A nanobody against a DUF1902 domain-containing protein

The site on this DUF1902 domain-containing protein from Gammaproteobacteria mixes two kinds of chemistry. A helix rich in aspartate and glutamate runs beside nonpolar side chains, so a binder has to cover greasy surface without stranding carboxylates away from water or a polar partner. All structures and binding outcomes here are computed rather than measured.

The target sequence: MQIPTEVASSVGQPRLASVSEPRHRALTVQLTLEPQRPRSRKPHQARTVIEAHCLKPFEMEQQNNGDYHIEVPATSDEQLDEMMDDLIDETHRIASDKACWVETLITDPATGQAWD

The starting nanobody: QVQLQESGGGLVQAGGSLRLSCAASGREIIIYPMGWFRQAPGKEREFVAAISRFGSRTKYVDSVKGRFTISRDNSKNTVYLEMNSLKPEDTAVYYCGATELFGKSVEDEDAYEYWGQGTQVTVSS

In silico complex, binder last:
Amino acid sequence: MQIPTEVASSVGQPRLASVSEPRHRALTVQLTLEPQRPRSRKPHQARTVIEAHCLKPFEMEQQNNGDYHIEVPATSDEQLDEMMDDLIDETHRIASDKACWVETLITDPATGQAWD
Amino acid sequence: QVQLQESGGGLVQAGGSLRLSCAASGREIIIYPMGWFRQAPGKEREFVAAISRFGSRTKYVDSVKGRFTISRDNSKNTVYLEMNSLKPEDTAVYYCGATELFGKSVEDEDAYEYWGQGTQVTVSS
Repeated sequence: MQIPTEVASSVGQPRLASVSEPRHRALTVQLTLEPQRPRSRKPHQARTVIEAHCLKPFEMEQQNNGDYHIEVPATSDEQLDEMMDDLIDETHRIASDKACWVETLITDPATGQAWD
Repeated sequence: QVQLQESGGGLVQAGGSLRLSCAASGREIIIYPMGWFRQAPGKEREFVAAISRFGSRTKYVDSVKGRFTISRDNSKNTVYLEMNSLKPEDTAVYYCGATELFGKSVEDEDAYEYWGQGTQVTVSS
């Protein structure tokens, strides 16, 4: 099945701004990293990779308390939920690759919603 | 708006390999699960592979499992399809697409909002 004719037409996309335009959600990310064993692997290496792969694409700013502020574009609550679950899963994968444990807590301070 | 452009197609002998790329512009593709579909002459477009936003989850149609690998590099805004052990049955135009959700209908072409123009892959016997 091909893309609907409306998408392929010379007229372009529908002009319904609320349909396909993401809204940025301001979220707080807390990362707690611990080495799996007292070994040479460093949690700061895991943190650096997580920042670059997971947070920096969302205009990351690190707060004075060490938490992160990110701006996440999402078109729906369902997309946001899946994005945050995906992000948390990726932080776990990166930490494990560096022989670390991670606890990742994401909160929306405007609504009190949280993901972990 | 996301614009997608596939490349890397061509003519290859059976048993050969190709690597397709899907370069995105206009928006960061990290917010989208991505998929590859293909359409052979006279057939409907069919699902090939999909990858979640960070690559932790992937899906493949059974006929390509073990031969094709989907990957992404979000820093380059690009998705890849590495195709090995190619068969004449893999001959098709390959399309990349972007969708909103991985866990819901990532195999359904109707769930994809953005598509590339396609790249031809031809596998000779």

Numbering runs sequentially along each chain, not by an antibody scheme. Mutations are always in the binder, and each variant is compared with the parent sequence, the best design up to that point.

With Ile30 to Met and Ser52 to Thr, the binder is expected to bind about as tightly. The pose shifts, and residue 30 in CDR1 leaves target Pro57 and Phe58 for Pro73. In CDR2, Thr52 hydrogen-bonds to target Asp86, which the serine only grazed, but binder Ile31 loses its backbone bond to target Gln79. Gains and losses may cancel, and neither mutation is kept.

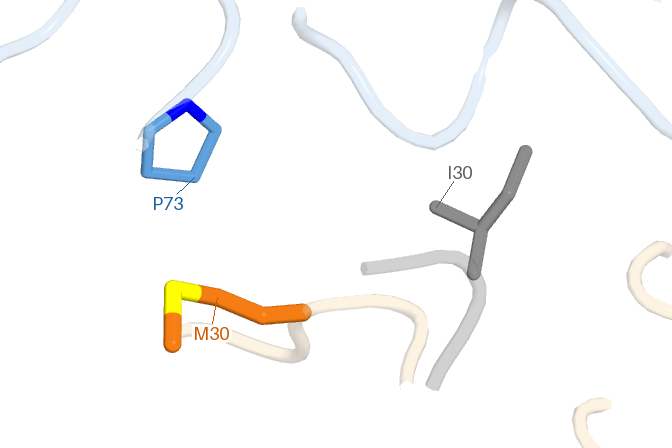
Ile30 to Met near target Pro73, with the old binder laid onto the new pose, the old side chain gray, the new one orange and the target blue. Only one of the repeated predictions is pictured each time, with dashes for its possible hydrogen bonds; some don't hold up in repeat predictions, and the text doesn't count them.

Ile31 to Phe with Leu101 to Thr is predicted to underperform the parent sequence badly. Ile31 had rested on target Pro73 and Met83, and Leu101 of CDR3 on target Glu78 and Glu82. The variant has no reliable pose, so neither mutation can be singled out.

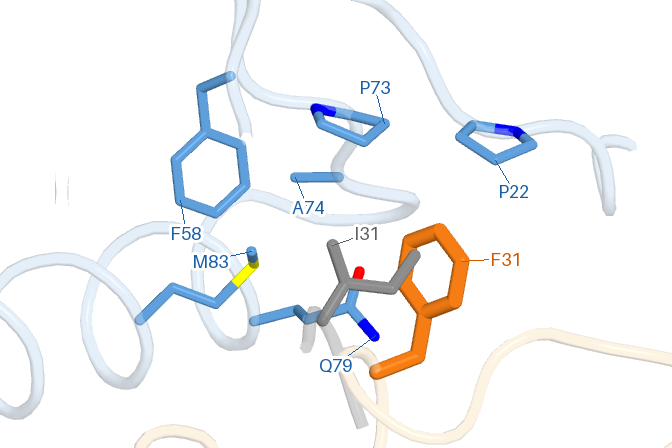
Ile31 to Phe among target residues including Phe58, Pro73 and Met83.

If Ile30 to Val with Asp108 to Glu is tested, it should come out ahead. The shorter valine gives up target Pro57 and Phe58 and only brushes Pro73, while residue 108 has no lasting contact in either form. The binder resettles, with Ser52 and the Arg53 backbone now hydrogen-bonding to target Asp86, which may explain the gain. Both mutations are carried forward.

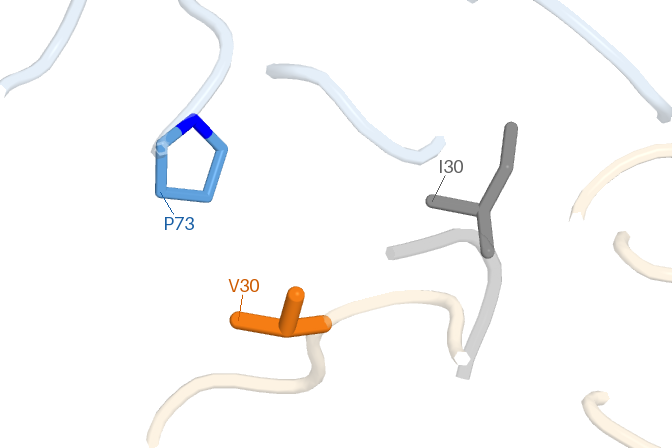
Ile30 to Val near target Pro73, with the old binder laid onto the new pose.

Under Phe54 to Leu and Ser56 to Ala, predicted affinity drops sharply. Phe54 had nestled among target Cys54, Phe58, Met83 and Leu87, and Ser56 had hydrogen-bonded to target Asp86. No dependable pose emerges. Leucine may fill that nonpolar patch poorly, though this pair cannot separate the lost ring from the lost hydroxyl.

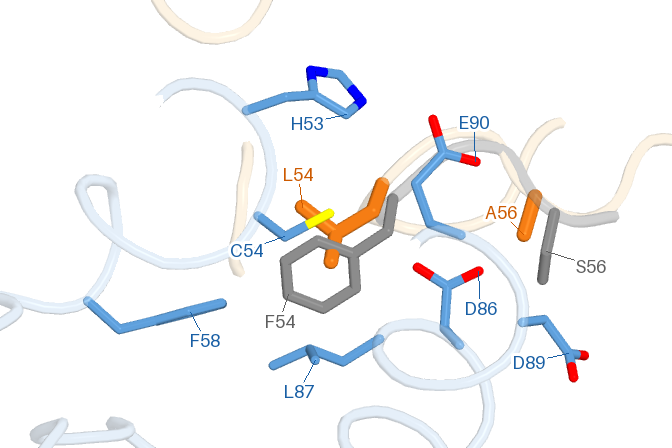
Phe54 to Leu and Ser56 to Ala, with target Cys54, Phe58, Asp86 and Glu90.

The sequence containing Ile31 to Leu and Lys104 to Trp is modelled as binding far more loosely. In the parent sequence, Ile31 touches target Pro57 and Lys104 has no regular partner. With the variant's placement uncertain, contacts do not explain the loss.

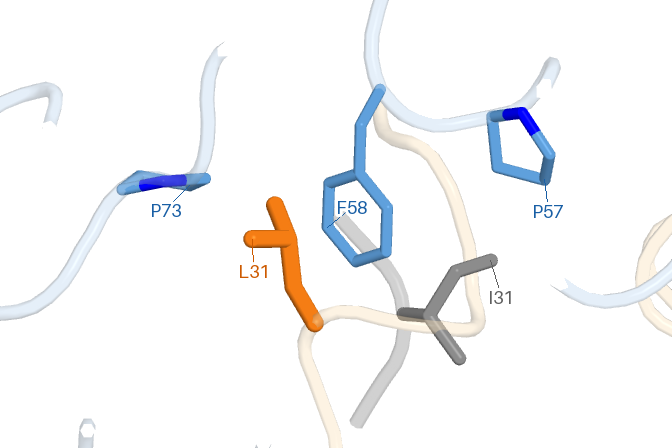
Ile31 to Leu, laid onto the earlier pose, near target Pro57, Phe58 and Pro73.

With Phe102 to His, the binder is expected to bind much less tightly. Phe102 had bonded to target Glu82 through its backbone, which histidine could also do, yet no convincing pose results. Perhaps the phenyl ring supports the shape of CDR3.

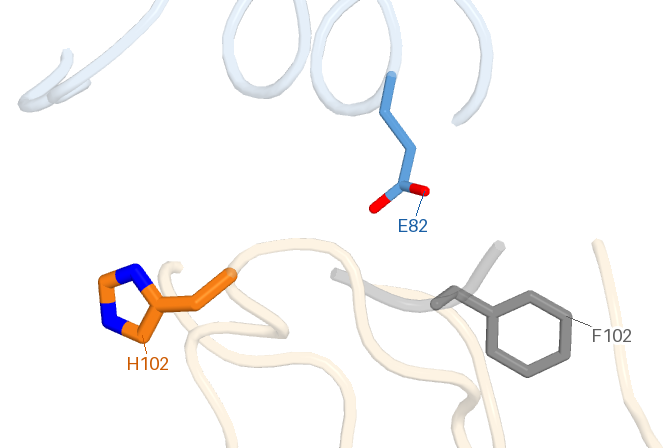
Phe102 to His, laid onto the earlier pose, beside target Glu82.

Arg57 to Ser is predicted to underperform the parent sequence. Arginine had formed salt bridges with target Asp86 and Asp89, whereas serine holds on to nothing. The pose shifts and binder Arg53 pairs with Asp86, apparently too little to replace a long cationic side chain spanning both carboxylates.

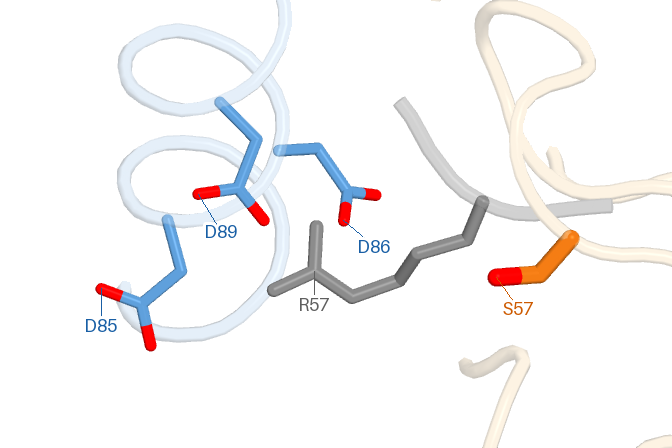
Arg57 to Ser opposite target Asp85, Asp86 and Asp89.

If Phe54 to Met is tested, it should fall far behind. The parent sequence has ring packing here plus backbone bonds to target His53 and Asp86, while the variant cannot be placed reliably. A flexible hydrophobic chain seems a poor substitute for a flat, rigid ring.

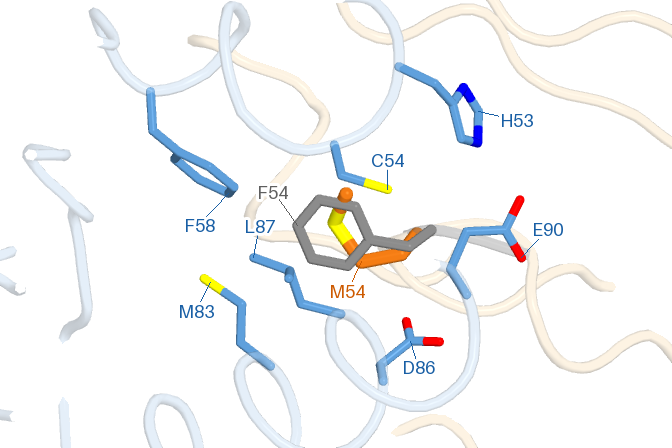
Phe54 to Met amid target Cys54, Phe58, Met83 and Leu87.

Under Ile31 to Phe and Arg53 to His, computed affinity hardly moves. Residue 31 trades target Pro57 for Phe58, Pro73 and a backbone bond to Gln79. His53 keeps the arginine's contacts and adds a hydrogen bond to target Glu82, but framework contacts with target Ala52 and His53 are lost. Neither mutation is kept. Phe31 is tolerable here, so its earlier failure may reflect Thr101 or the different background.

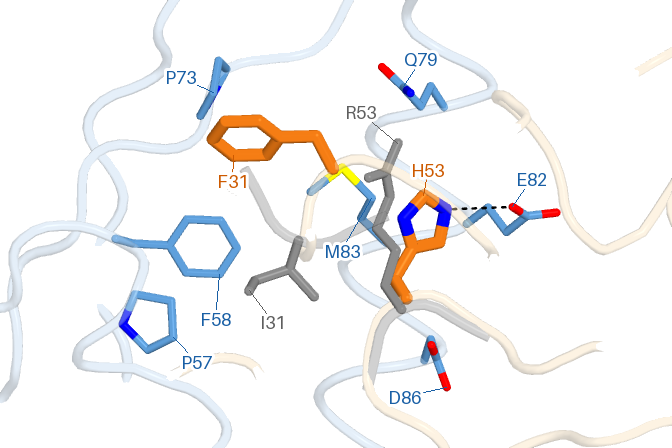
Arg53 to His and Ile31 to Phe, with target Phe58, Pro73, Glu82 and Met83.

The sequence containing Phe54 to Trp is predicted to bind with roughly unchanged tightness. In a shifted pose, the indole still covers target Cys54, Phe58 and Leu87, though it loses Met83. Set against methionine, this suggests that an aromatic ring is what matters. Phenylalanine stays.

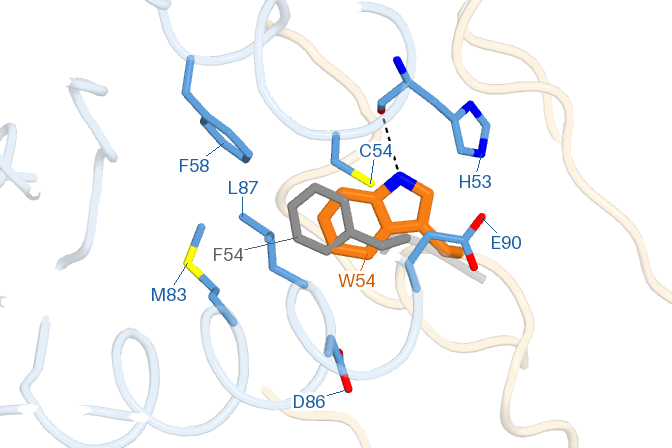
Phe54 to Trp amid target His53, Cys54, Phe58 and Leu87.

With Gly55 to Arg, the binder is expected to bind far less tightly. Glycine had only skimmed target Asp86 and Glu90, and despite those nearby acids, arginine yields no trustworthy pose. The loop may need glycine's backbone freedom or its small size.

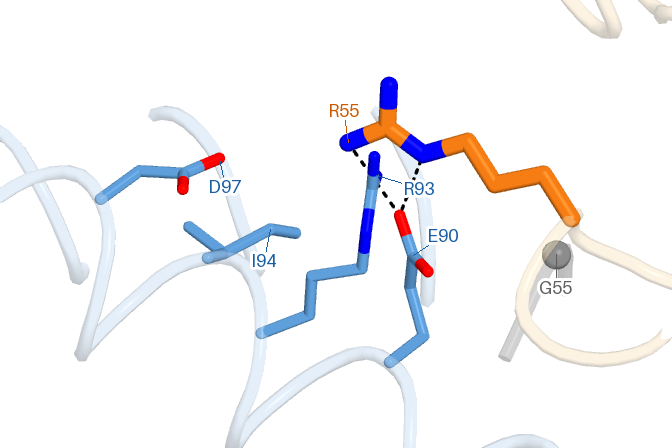
Gly55 to Arg near target Glu90, Arg93, Ile94 and Asp97.

Arg53 to Trp is predicted to outperform the parent sequence. Tryptophan retains the packing against target Met83 and the backbone bond to Asp86, and spreads over Gln79, Glu82 and Asp86. Binder Val30 also reaches target Pro57 and Phe58, although Arg57 loses its bridge to target Asp89. Arg53 had no salt bridge in the parent sequence, so a broad ring probably uses this space better. Trp53 is carried forward.

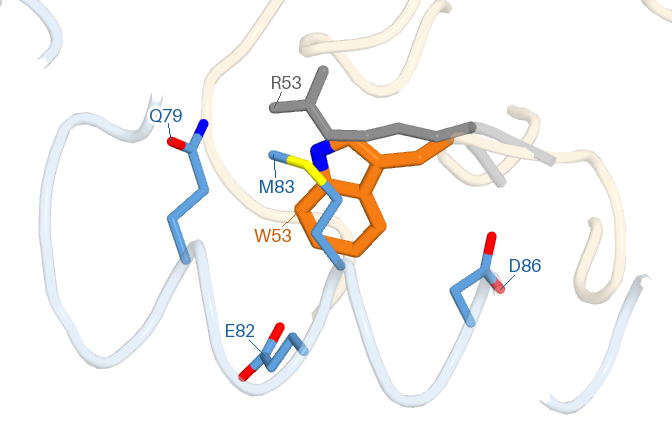
Arg53 to Trp against target Gln79, Glu82, Met83 and Asp86.

If Ser56 to Ala with Lys104 to Asp is tested, it should come out ahead. Alanine gives up the hydrogen bond to target Asp86 but still lies against Asp89 and Glu90, and binder Arg57 regains its bridge to Asp89. Residue 104 has no persistent contact before or after. Both mutations are kept, with the credit unresolved. In hindsight, Leu54 looks the likelier cause of the earlier loss involving Ala56.

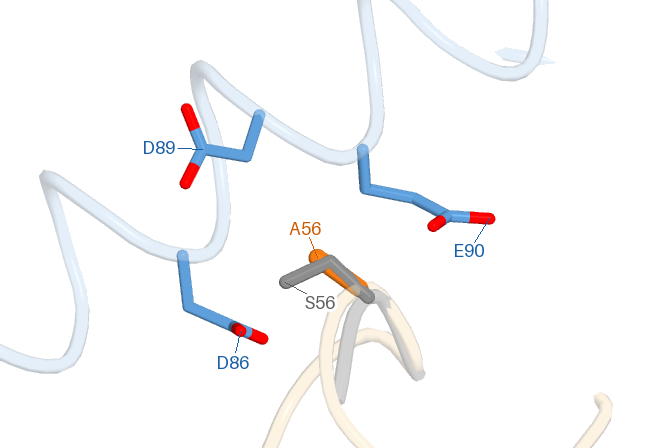
Ser56 to Ala beside target Asp86, Asp89 and Glu90.

Under Glu28 to Gln and Leu101 to Phe, modelled affinity stays about level. Gln28 makes a new, glancing contact with target Pro57, and Phe101 adds target Glu82 to the leucine's partners, Glu78 and Gln79. The extra surface seems to buy little, and the parent sequence stands.

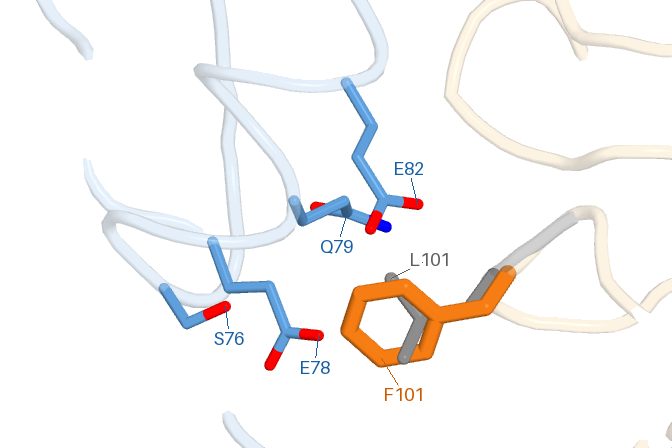
Leu101 to Phe near target Glu78, Gln79 and Glu82.

The sequence containing Gly55 to Ala and Ala56 to Leu is predicted to bind much more loosely. Ala55 scarcely meets the target, while Leu56 leans on target Asp89 and Arg93 and loses the backbone bond to Glu90. Framework Asn74 also lets go of target His53. Added bulk at either position may pry the loop from its seat.

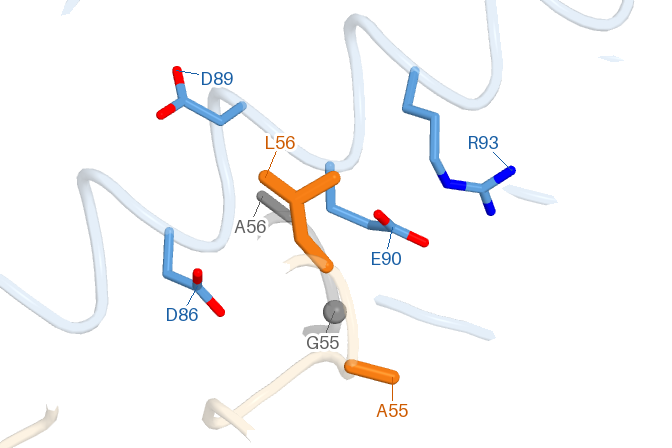
Ala56 to Leu and Gly55 to Ala, with target Asp86, Asp89, Glu90 and Arg93.

With Ser52 to Arg and Gly55 to Tyr, the binder is expected to bind far more weakly. Arg52 replaces a hydrogen bond with salt bridges to target Glu82 and Asp86, and Tyr55 engages target Glu90 and Arg93. But the pose shifts: Trp53 loses its backbone bond to Asp86, and Phe54 loses its bond to target His53 and its packing on Met83. The new charge pairs apparently cannot pay for a displaced loop.

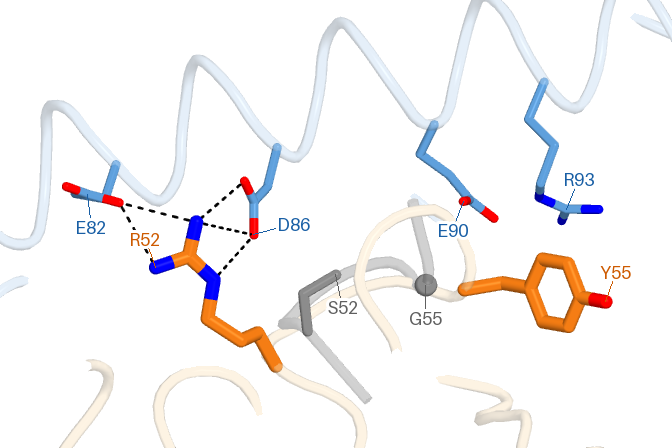
Gly55 to Tyr and Ser52 to Arg, with target Glu82, Asp86, Glu90 and Arg93.

The best design overall carries Ile30 to Val, Arg53 to Trp, Ser56 to Ala, Lys104 to Asp and Asp108 to Glu. It is predicted to bind far better than the starting nanobody, with a confidently modelled interface.

Its sequence: QVQLQESGGGLVQAGGSLRLSCAASGREIVIYPMGWFRQAPGKEREFVAAISWFGARTKYVDSVKGRFTISRDNSKNTVYLEMNSLKPEDTAVYYCGATELFGDSVEEEDAYEYWGQGTQVTVSS

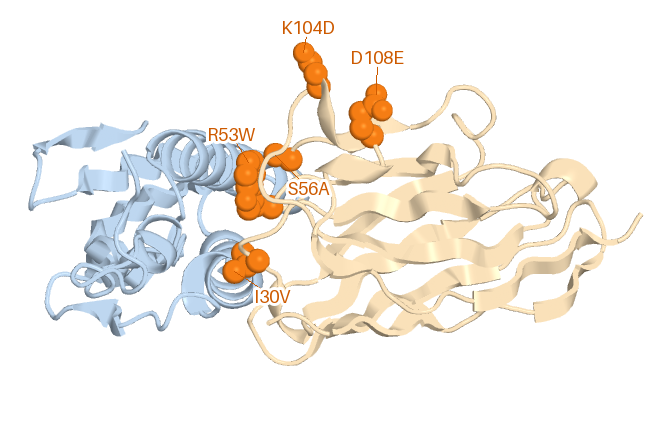
The whole final complex, with the target pale blue, the binder pale orange and side chains that differ from the start as orange spheres.

The predictions favor an interface centred on CDR2. Binder position 53 does best with tryptophan lying along the acidic helix, and 54 needs an aromatic ring against target Cys54, Phe58 and Leu87. These go with glycine at 55, a small residue at 56, Ser52 hydrogen-bonding to target Asp86, and Arg57 bridging target Asp86 and Asp89. Around this core, nonpolar residues at 30 and 31 cover target Pro57, Phe58 and Pro73, Leu101 rests on target Glu78 and Gln79, and framework Asn74 holds target His53.

The predictions argue against a nonaromatic residue at 54, histidine in place of Phe102, and removing the charge at 57. Every variant that replaces Gly55 also fares badly. Acidic as this site is, adding positive charge is not enough, and salt bridges appear to help only when CDR2 stays seated.